Biochemist: Our target is a CdiI immunity protein domain-containing protein from Xanthomonadaceae, and its sequence is MDHRAAILAKLASFDEPTAPLIDELRSMGWDWTGEPLLVLTAEHFLTVMDRFLSGRLTADQVEEWAENLEQREDVGFASGKEELLDEMLFFLANPSINYGITQESVSRLRQRLLEG
The binder is a nanobody of 124 residues, numbered sequentially from its first residue, and it starts as QVQLQQSGGGLVQAGGSLRLSCAASGRTFSIKVMGWFRQAPGKEREFVGGIRRIDGSTTYADSVRGRFTISRDDAKATVYLQMNSLKPEDTAVYYCATPEYGLGGSNPSAYDIWGQGTQVTVSS

Computed backbone of the complex, before any changes:
């Protein structure tokens, strides 16, 4: 259990290659616990957004980060920000059907996150 | 918000089959898991099975394993419960449910959004 949570935390921090981490998650069965194993916070999003805005991440990398975490039942959101963060994750994971990942769009999302 | 609309159900002979549908509307991207529950008269709601959004994997209560199958159609935002080899003890009101945020699990209290319920009656 702590191993799955550790892998999810590494996906959230986005500091190492993700393909091996995803492969490990796929090899694990569904652990029906009722509690999230990773809670995404505003800080997780701000860190990735700041790396994008400074040119340290590409749009494709931000999309990858979001895709790895989206649709997962074992990933939750910080109390009081659930709707906002769930929507932001959806936006970043699906730029082709939403606003693209650009300097302008990420700056707007960042501002929403800081004000909210 | 998410709404769940159920369909299917009815009266069927023991040994028969039935398929229930649970169609989601609204903010359907927020649905990460769908659970199926049932409630027989005078009993508490019990877990039947569930399906994960991320990979479509399923889990089932022991009492229905091998007889019931959960599937989905992502284009229609619909989850199905295929019930085969039905027995009189399967008679119940069946519910689909999803947590607003979180894993779900087998405990009904973990689920916030519920379908309206569908009666299934299995005659001997």
């Amino acid at each position: 259990m702590d191993h799955r949570a550790a892998i999810l935390a590494k996906l959230a921090s986005f500091d190492e290659p993700t393909a091996p981490l995803i492969d490990e998650l796929r090899s694990m069965g569904w652990d029906w616990t009722g509690e999230p194993l990773l809670v995404l916070t505003a800080e997780h999003f701000l860190t990735v957004m700041d790396r994008f805005l400074s040119g340290r991440l590409t749009a494709d990398q931000v999309e990858e980060w979001a895709e790895n975490l989206e649709q997962r039942e074992d990933v939750g959101f910080a109390s009081g920000k659930e709707e906002l963060l769930d929507e932001m994750l959806f936006f970043l994971a699906n730029p082709s059907i939403n606003y693209g990942i650009t300097q302008e769009s990420v700056s707007r999302l960042r501002q929403r996150l800081l004000e909210g | 918000q998410v709404q769940l609309q159920q369909s299917g159900g009815g009266l069927v002979q023991a040994g028969g089959s039935l398929r229930l549908s649970c169609a989601a509307s609204g903010r359907t991207f927020s649905i990460k898991v769908m659970g199926w529950f049932r409630q027989a008269p005078g009993k508490e709601r019990e877990f039947v099975g569930g399906i994960r959004r991320i990979d479509g994997s399923t889990t089932y209560a022991d009492s229905v394993r091998g007889r019931f199958t959960i599937s989905r159609d992502d284009a229609k935002a619909t989850v199905y419960l295929q019930m085969n080899s039905l027995k009189p003890e399967d008679t119940a009101v069946y519910y689909c449910a999803t947590p607003e945020y979180g894993l779900g699990g087998s405990n009904p209290s973990a689920y916030d959004i519920w379908g309206q319920g569908t009666q299934v009656t299995v005659s001997s």
Which part of the target matters here?

Structural biologist: The site combines two kinds of surface. Helical residues R4, E82, E83, D86, E87 and F90 supply much of the acid, along with E70, E73 and D74 in a loop that also carries Q71 and R72. A second loop brings W30, D31, W32, G34, E35 and P36, and a short strand adds V75, G76 and F77. So a binder meets plenty of negative charge, two arginines and two large tryptophan rings. Everything we discuss, structures and binding outcomes alike, is computed, not measured in a laboratory. The starting design has no confidently modelled pose, so its contacts can't be read.

Biochemist: Begin in the first binding loop, CDR1, with F to L at position 29. It swaps an aromatic ring for a branched aliphatic chain.

Structural biologist: This variant is less likely to bind, by the model, so the starting design remains the current lead. Neither version has a reliable pose, so no contact explains the result. Both side chains are nonpolar, which leaves the lost aromatic ring as a possible reason, no more than that.

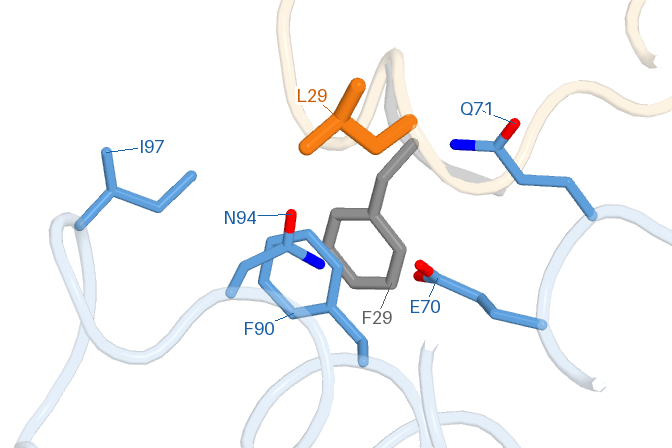
Close-up of F to L at position 29, with the old side chain in gray, the new one in orange and target residues E70, Q71, F90, N94 and I97 in blue, the old binder being laid onto the new pose. Throughout, dashed lines are the polar contacts of just the one model drawn; the text goes by what most predictions agree on, which may be fewer bonds.

Biochemist: Now CDR3, the third loop. What does Y to L at position 101 do to the current lead?

Structural biologist: By the model, it is less likely to bind, and Y101 stays. Again there is no trustworthy pose before or after. The replacement removes both a ring and a hydroxyl, and nothing here tells us which of them matters.

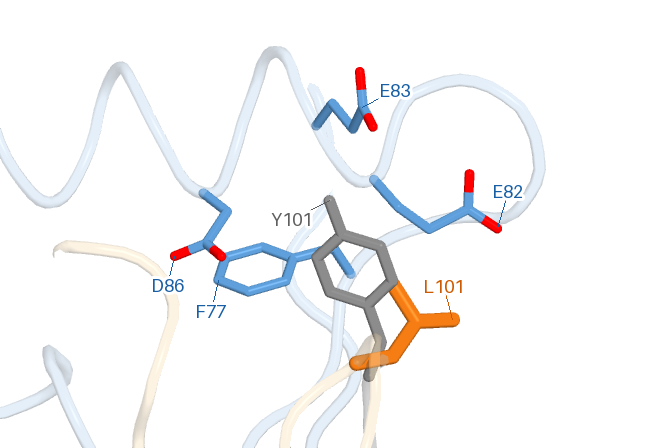
Close-up of Y to L at position 101, with target residues F77, E82, E83 and D86.

Biochemist: Back in CDR1, consider K to S at position 32. A long, positively charged side chain becomes a short, neutral one.

Structural biologist: The model makes that variant less likely to bind, so K32 is kept. The poses are too uncertain to show what lysine was touching. Since the site is rich in acid, losing a positive charge is a reasonable suspect.

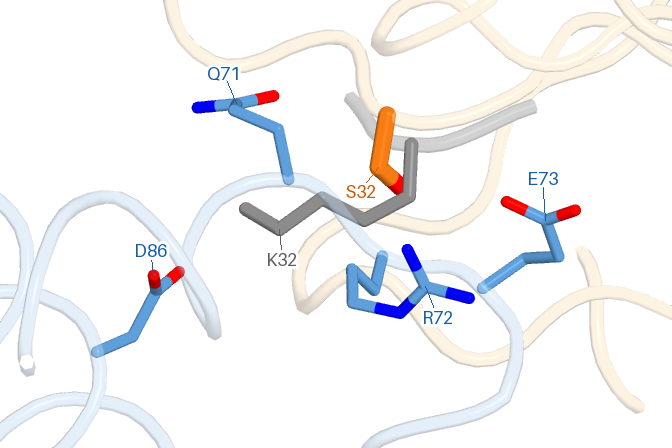
Close-up of K to S at position 32, with target residues Q71, R72, E73 and D86.

Biochemist: Two residues earlier in the same loop, try S to N at position 30, one small polar side chain for a slightly larger one.

Structural biologist: It is less likely to bind, by the model, and the current lead doesn't change. No contact can be assigned to either residue with confidence, so the cause stays open.

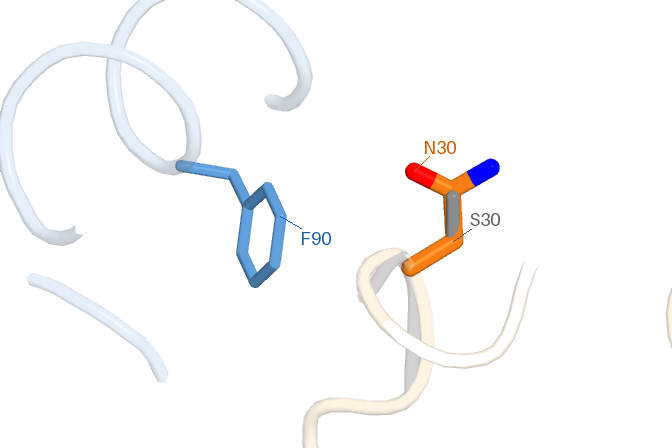
Close-up of S to N at position 30, with target residue F90 and the old binder laid onto the new pose.

Biochemist: And S to Y at position 30, which adds a large aromatic ring instead?

Structural biologist: Also less likely to bind, by the model, so S30 remains. With no dependable pose on either side, the contacts are silent. What the two variants share is a side chain larger than serine, so size may count against them.

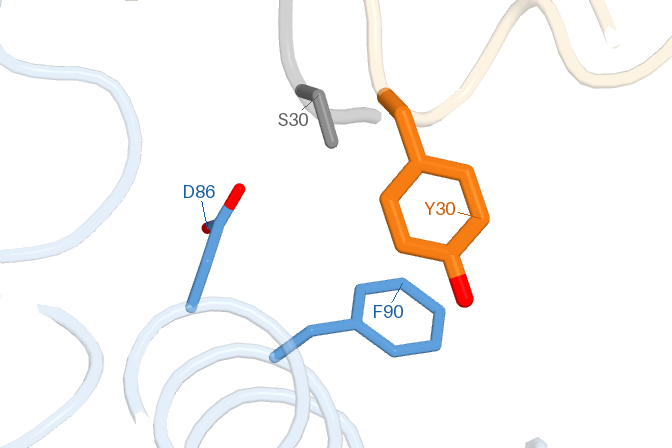
Close-up of S to Y at position 30, with target residues D86 and F90.

Biochemist: Return to position 29, this time with F to Y. The ring stays and gains a hydroxyl.

Structural biologist: This variant is more likely to bind, by the model, and becomes the current lead. It also brings a pose that can be read: Y29 lies against D86, E87 and F90 on the target's helix. An aromatic ring with a polar edge plausibly suits a patch that offers both a phenylalanine and acids. That fits the earlier loss with leucine, which has neither feature.

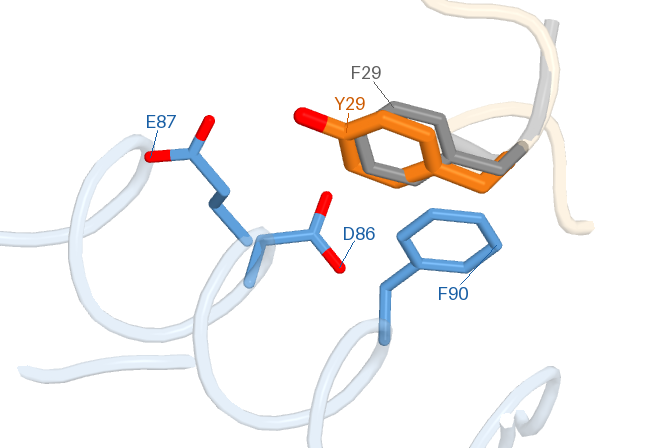
Close-up of F to Y at position 29, with target residues D86, E87 and F90.

Biochemist: With Y29 in place, move to CDR2, the second loop, and take R to N at position 53.

Structural biologist: The model rates it less likely to bind, so R53 stays. In the current lead, R53 rests against Q71 of the target. The asparagine variant has no confident pose, so its own contacts are unknown. Asparagine is shorter and uncharged, and either loss could matter.

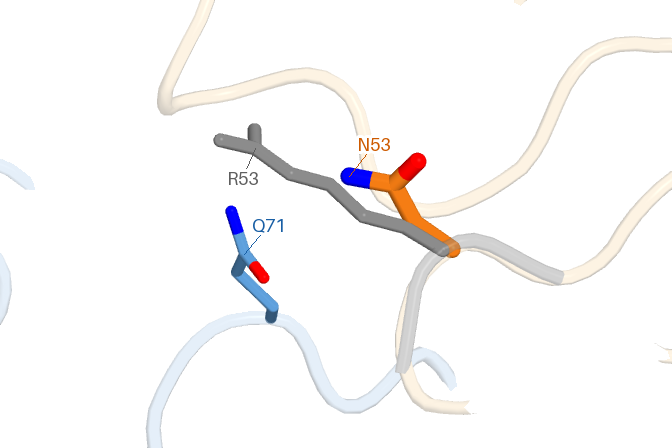
Close-up of R to N at position 53, with target residue Q71.

Biochemist: K32 again, but K to Y at position 32. Could a large ring stand in for lysine?

Structural biologist: Much less likely to bind, by the model, and the lysine is retained. We can now see its role in the current lead: K32 forms a salt bridge with the target's D86 and lies along Q71, R72 and E73. Tyrosine has bulk but no positive charge to pair with D86. Serine lacked that charge too, so its loss is the likeliest common reason.

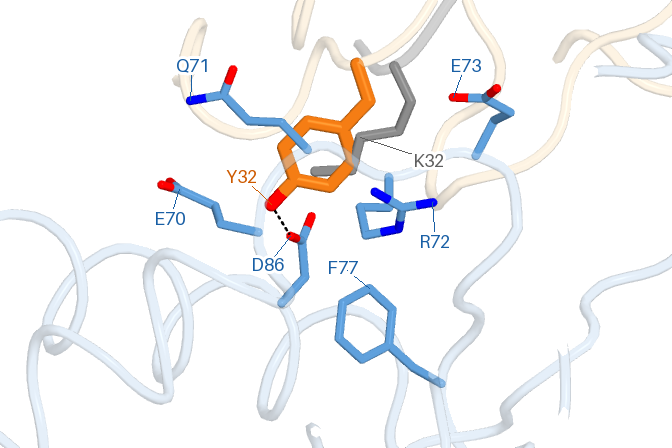
Close-up of K to Y at position 32, with target residues E70, Q71, R72, E73, F77 and D86.

Biochemist: Next door, V to H at position 33 trades a compact nonpolar side chain for a polar ring.

Structural biologist: That is less likely to bind, by the model, so V33 remains. In the current lead, V33 sits against W32 and E73 of the target. Histidine is larger and more polar, which may suit the space beside that tryptophan less well, though the variant yields no confident pose to check.

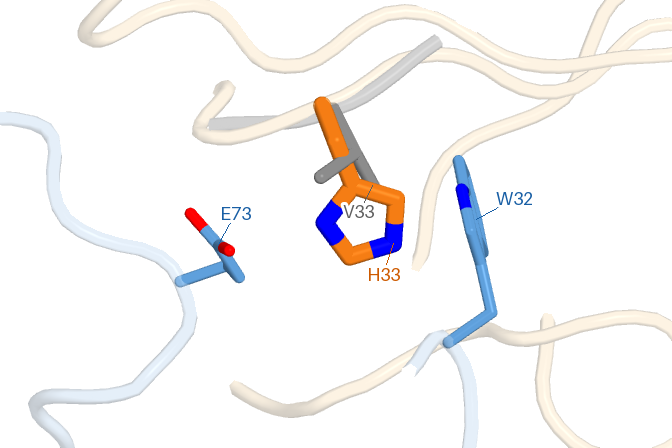
Close-up of V to H at position 33, with target residues W32 and E73.

Biochemist: In CDR3, look at G to W at position 105, from no side chain at all to the largest one.

Structural biologist: The variant is much less likely to bind, by the model, and G105 is kept. In the current lead this glycine hydrogen-bonds, backbone to backbone, with the target's W32. A bulky side chain probably disturbs that close approach, but the variant's pose is too uncertain to show how.

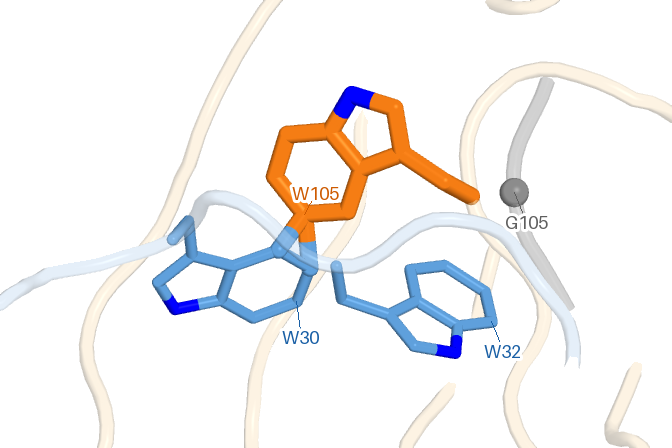
Close-up of G to W at position 105, with target residues W30 and W32.

Biochemist: At the far end of CDR2, what about T to N at position 59?

Structural biologist: By the model, this too is much less likely to bind, so T59 stays. T59 is in contact with the target's W32 in the current lead. Threonine carries a methyl group that suits an aromatic surface, while asparagine is more polar, which may be the difference. No confident pose is available for the variant.

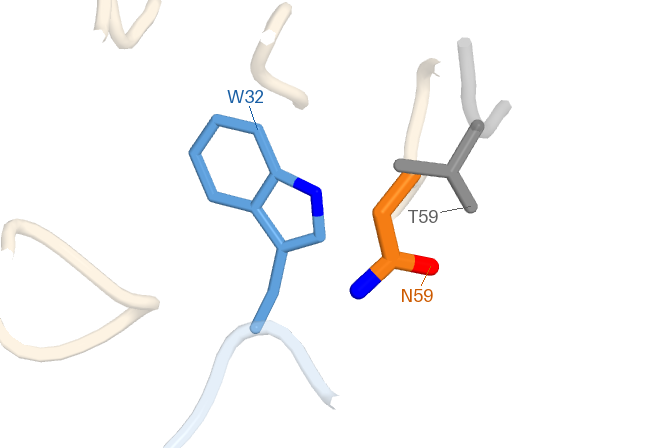
Close-up of T to N at position 59, with target residue W32.

Biochemist: Position 105 once more, with G to E. It is smaller than tryptophan, but charged.

Structural biologist: Much less likely to bind, by the model, and the glycine stays. The same backbone hydrogen bond with W32 is at stake, and again the variant has no reliable pose. Tryptophan and glutamate differ in almost everything except having a sizeable side chain, so size is the simplest shared explanation.

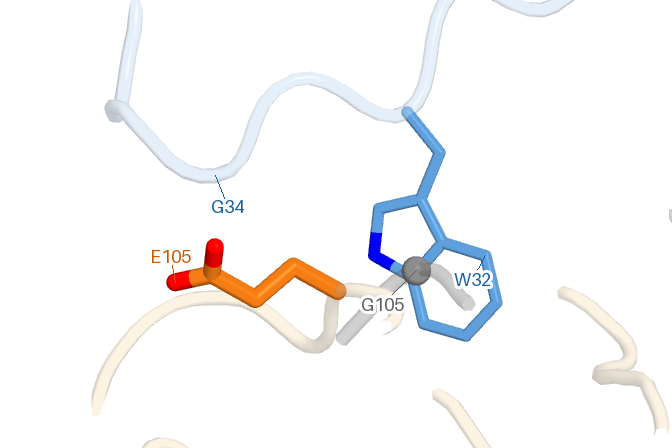
Close-up of G to E at position 105, with target residues W32 and G34.

Biochemist: R53 also gets a second replacement: R to E at position 53, reversing the charge.

Structural biologist: It is less likely to bind, by the model, so the current lead stands. R53 touches Q71, with E70 and E73 close by in the target's sequence. Glutamate and asparagine both remove the positive charge, and that loss on an acidic surface may explain both results. The glutamate variant has no confident pose.

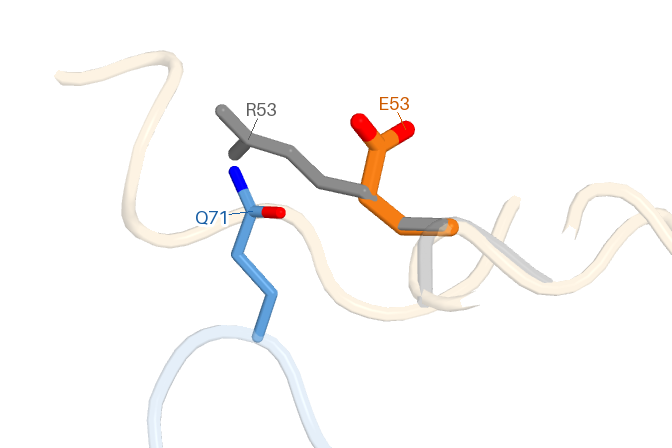
Close-up of R to E at position 53, with target residue Q71.

Biochemist: Late in CDR3, take Y to E at position 111, an aromatic residue for an acidic one.

Structural biologist: This variant is more likely to bind, by the model, and is carried forward as the current lead. Y111 had only a marginal contact with the target's W32, and E111 has no steady contact at all. Meanwhile the binder's F37, a framework residue, now meets W32, and T59 meets W30. The benefit may therefore come from these neighbors and not from the glutamate itself.

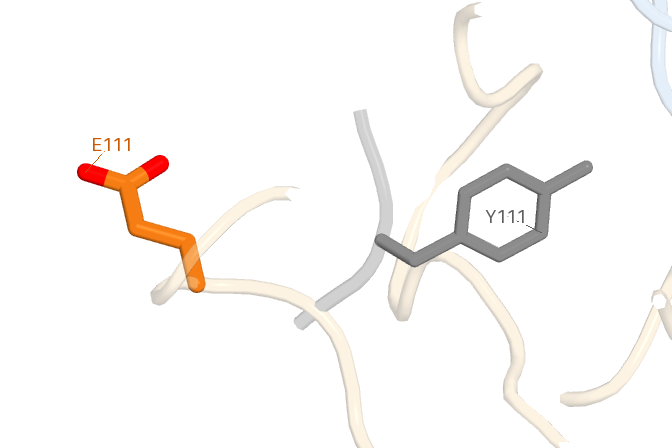
Close-up of Y to E at position 111, the old binder laid onto the new pose, with no target residue close enough to be drawn.

Biochemist: With Y29 and E111 both in place, go back to CDR2 for R to Y at position 52.

Structural biologist: Much less likely to bind, by the model, so R52 is retained. It forms a salt bridge with the target's E73 and also lies against W30. It does sit near two like charges, R4 and R72, yet removing its own charge doesn't help. Tyrosine could still meet a tryptophan but can't replace the salt bridge, which is probably the larger loss. The variant's pose is not dependable.

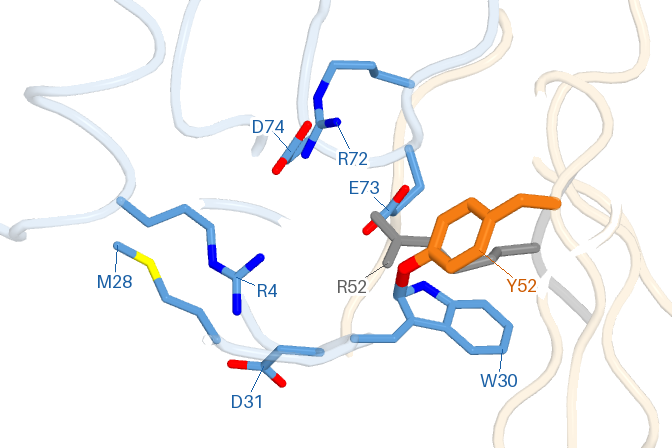
Close-up of R to Y at position 52, with target residues R4, M28, W30, D31, R72, E73 and D74.

Biochemist: Then I to D at position 54, a greasy side chain for a small acid.

Structural biologist: The model finds it much less likely to bind, and I54 stays. In the current lead, I54 lies against Q71 and R72 of the target. An aspartate might seem welcome beside R72, but E70 and E73 are neighbors too. Losing nonpolar bulk and adding negative charge are both plausible causes, and without a confident pose they can't be separated.

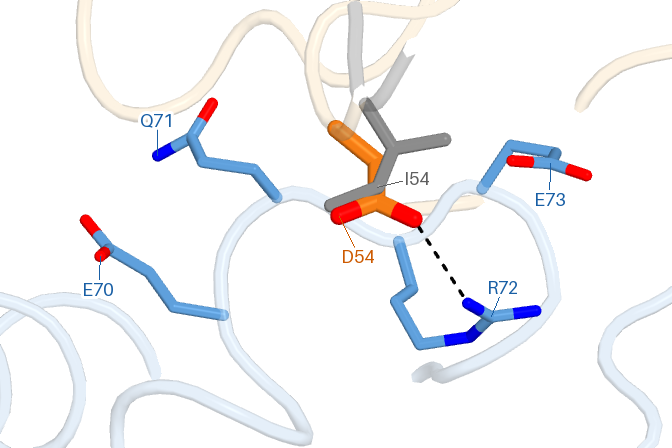
Close-up of I to D at position 54, with target residues E70, Q71, R72 and E73.

Biochemist: T59 has a second replacement as well: T to E at position 59.

Structural biologist: By the model, the variant is less likely to bind, so the threonine remains. Here the pose can be read. E59 keeps the contact with the target's W30, but the binder's F37 loses its contact with W32. Like asparagine, glutamate is more polar than threonine, which may suit this tryptophan-lined area poorly.

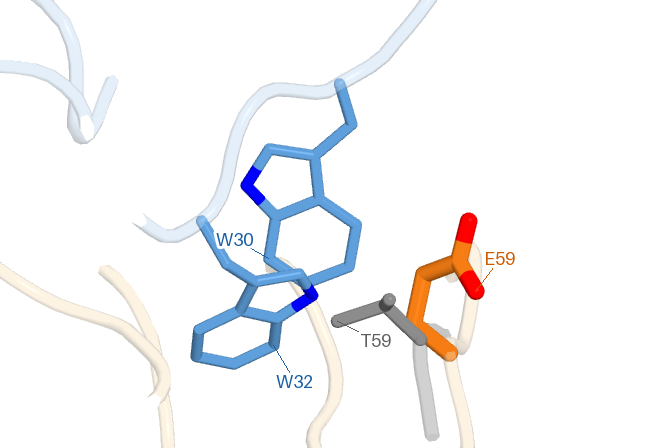
Close-up of T to E at position 59, with target residues W30 and W32.

Biochemist: In the middle of CDR3, consider L to S at position 103, nonpolar to small and polar.

Structural biologist: It is more likely to bind, by the model, and becomes the current lead. L103 lay against the target's E35, whereas S103 only grazes P36 and G76. The clearer gain is nearby: the side chain of the binder's S106 now hydrogen-bonds to the backbone of W32. Leucine's nonpolar chain gained little obvious benefit beside an acid, so giving it up may cost little.

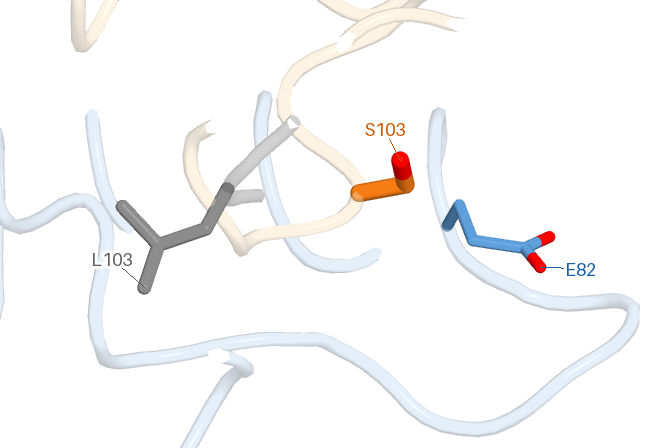
Close-up of L to S at position 103, with target residue E82 and the old binder laid onto the new pose.

Biochemist: So where does the design end up?

Structural biologist: The overall best carries three replacements, F to Y at position 29, Y to E at position 111 and L to S at position 103, and its sequence is QVQLQQSGGGLVQAGGSLRLSCAASGRTYSIKVMGWFRQAPGKEREFVGGIRRIDGSTTYADSVRGRFTISRDDAKATVYLQMNSLKPEDTAVYYCATPEYGSGGSNPSAEDIWGQGTQVTVSS
By the model, it is much more likely to bind than the starting design. Its modelled interface deserves moderate confidence, not certainty.

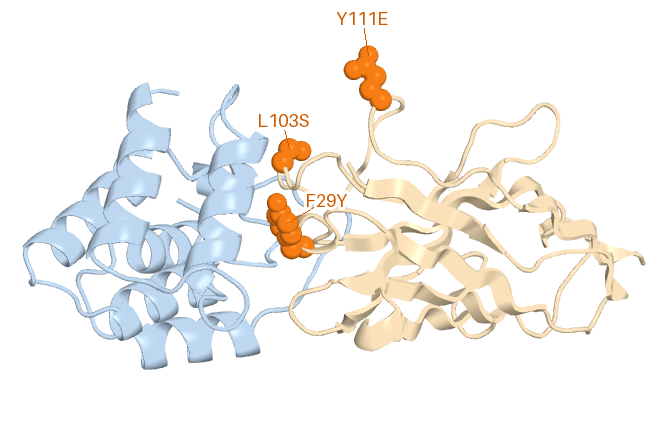
The whole final complex, with the target in pale blue, the binder in pale orange and the side chains that differ from the start as orange spheres.

Biochemist: What does this target want from a binder?

Structural biologist: The predictions favor positive charge facing the acids. K32 pairs with D86, and R52 with E73 and D74; neutral replacements at both positions do worse. R53 touches Q71, and losing its charge also hurts. R27 pairs with E83, though no replacement tests it.

Biochemist: And the less polar positions?

Structural biologist: Position 29 favors tyrosine, against D86, E87 and F90. Y101 lies against E83 and does better than leucine. Around the tryptophans, V33 and T59 do better than the more polar side chains tried, with F37, F47 and P108 also touching W32. I54 should stay nonpolar over Q71 and R72, at least in preference to aspartate.

Biochemist: What should a designer avoid?

Structural biologist: Avoid a large side chain at position 105, where glycine's backbone now hydrogen-bonds with E73, and be wary of enlarging S30, although its role is unexplained. Acidic replacements do badly at positions 53, 54, 59 and 105, yet glutamate is favored at position 111, where it makes no steady contact. Serine at position 103 is favored too, perhaps because it lets S106 reach W32. For both of those, the benefit seems to come through neighboring residues, and that remains an inference.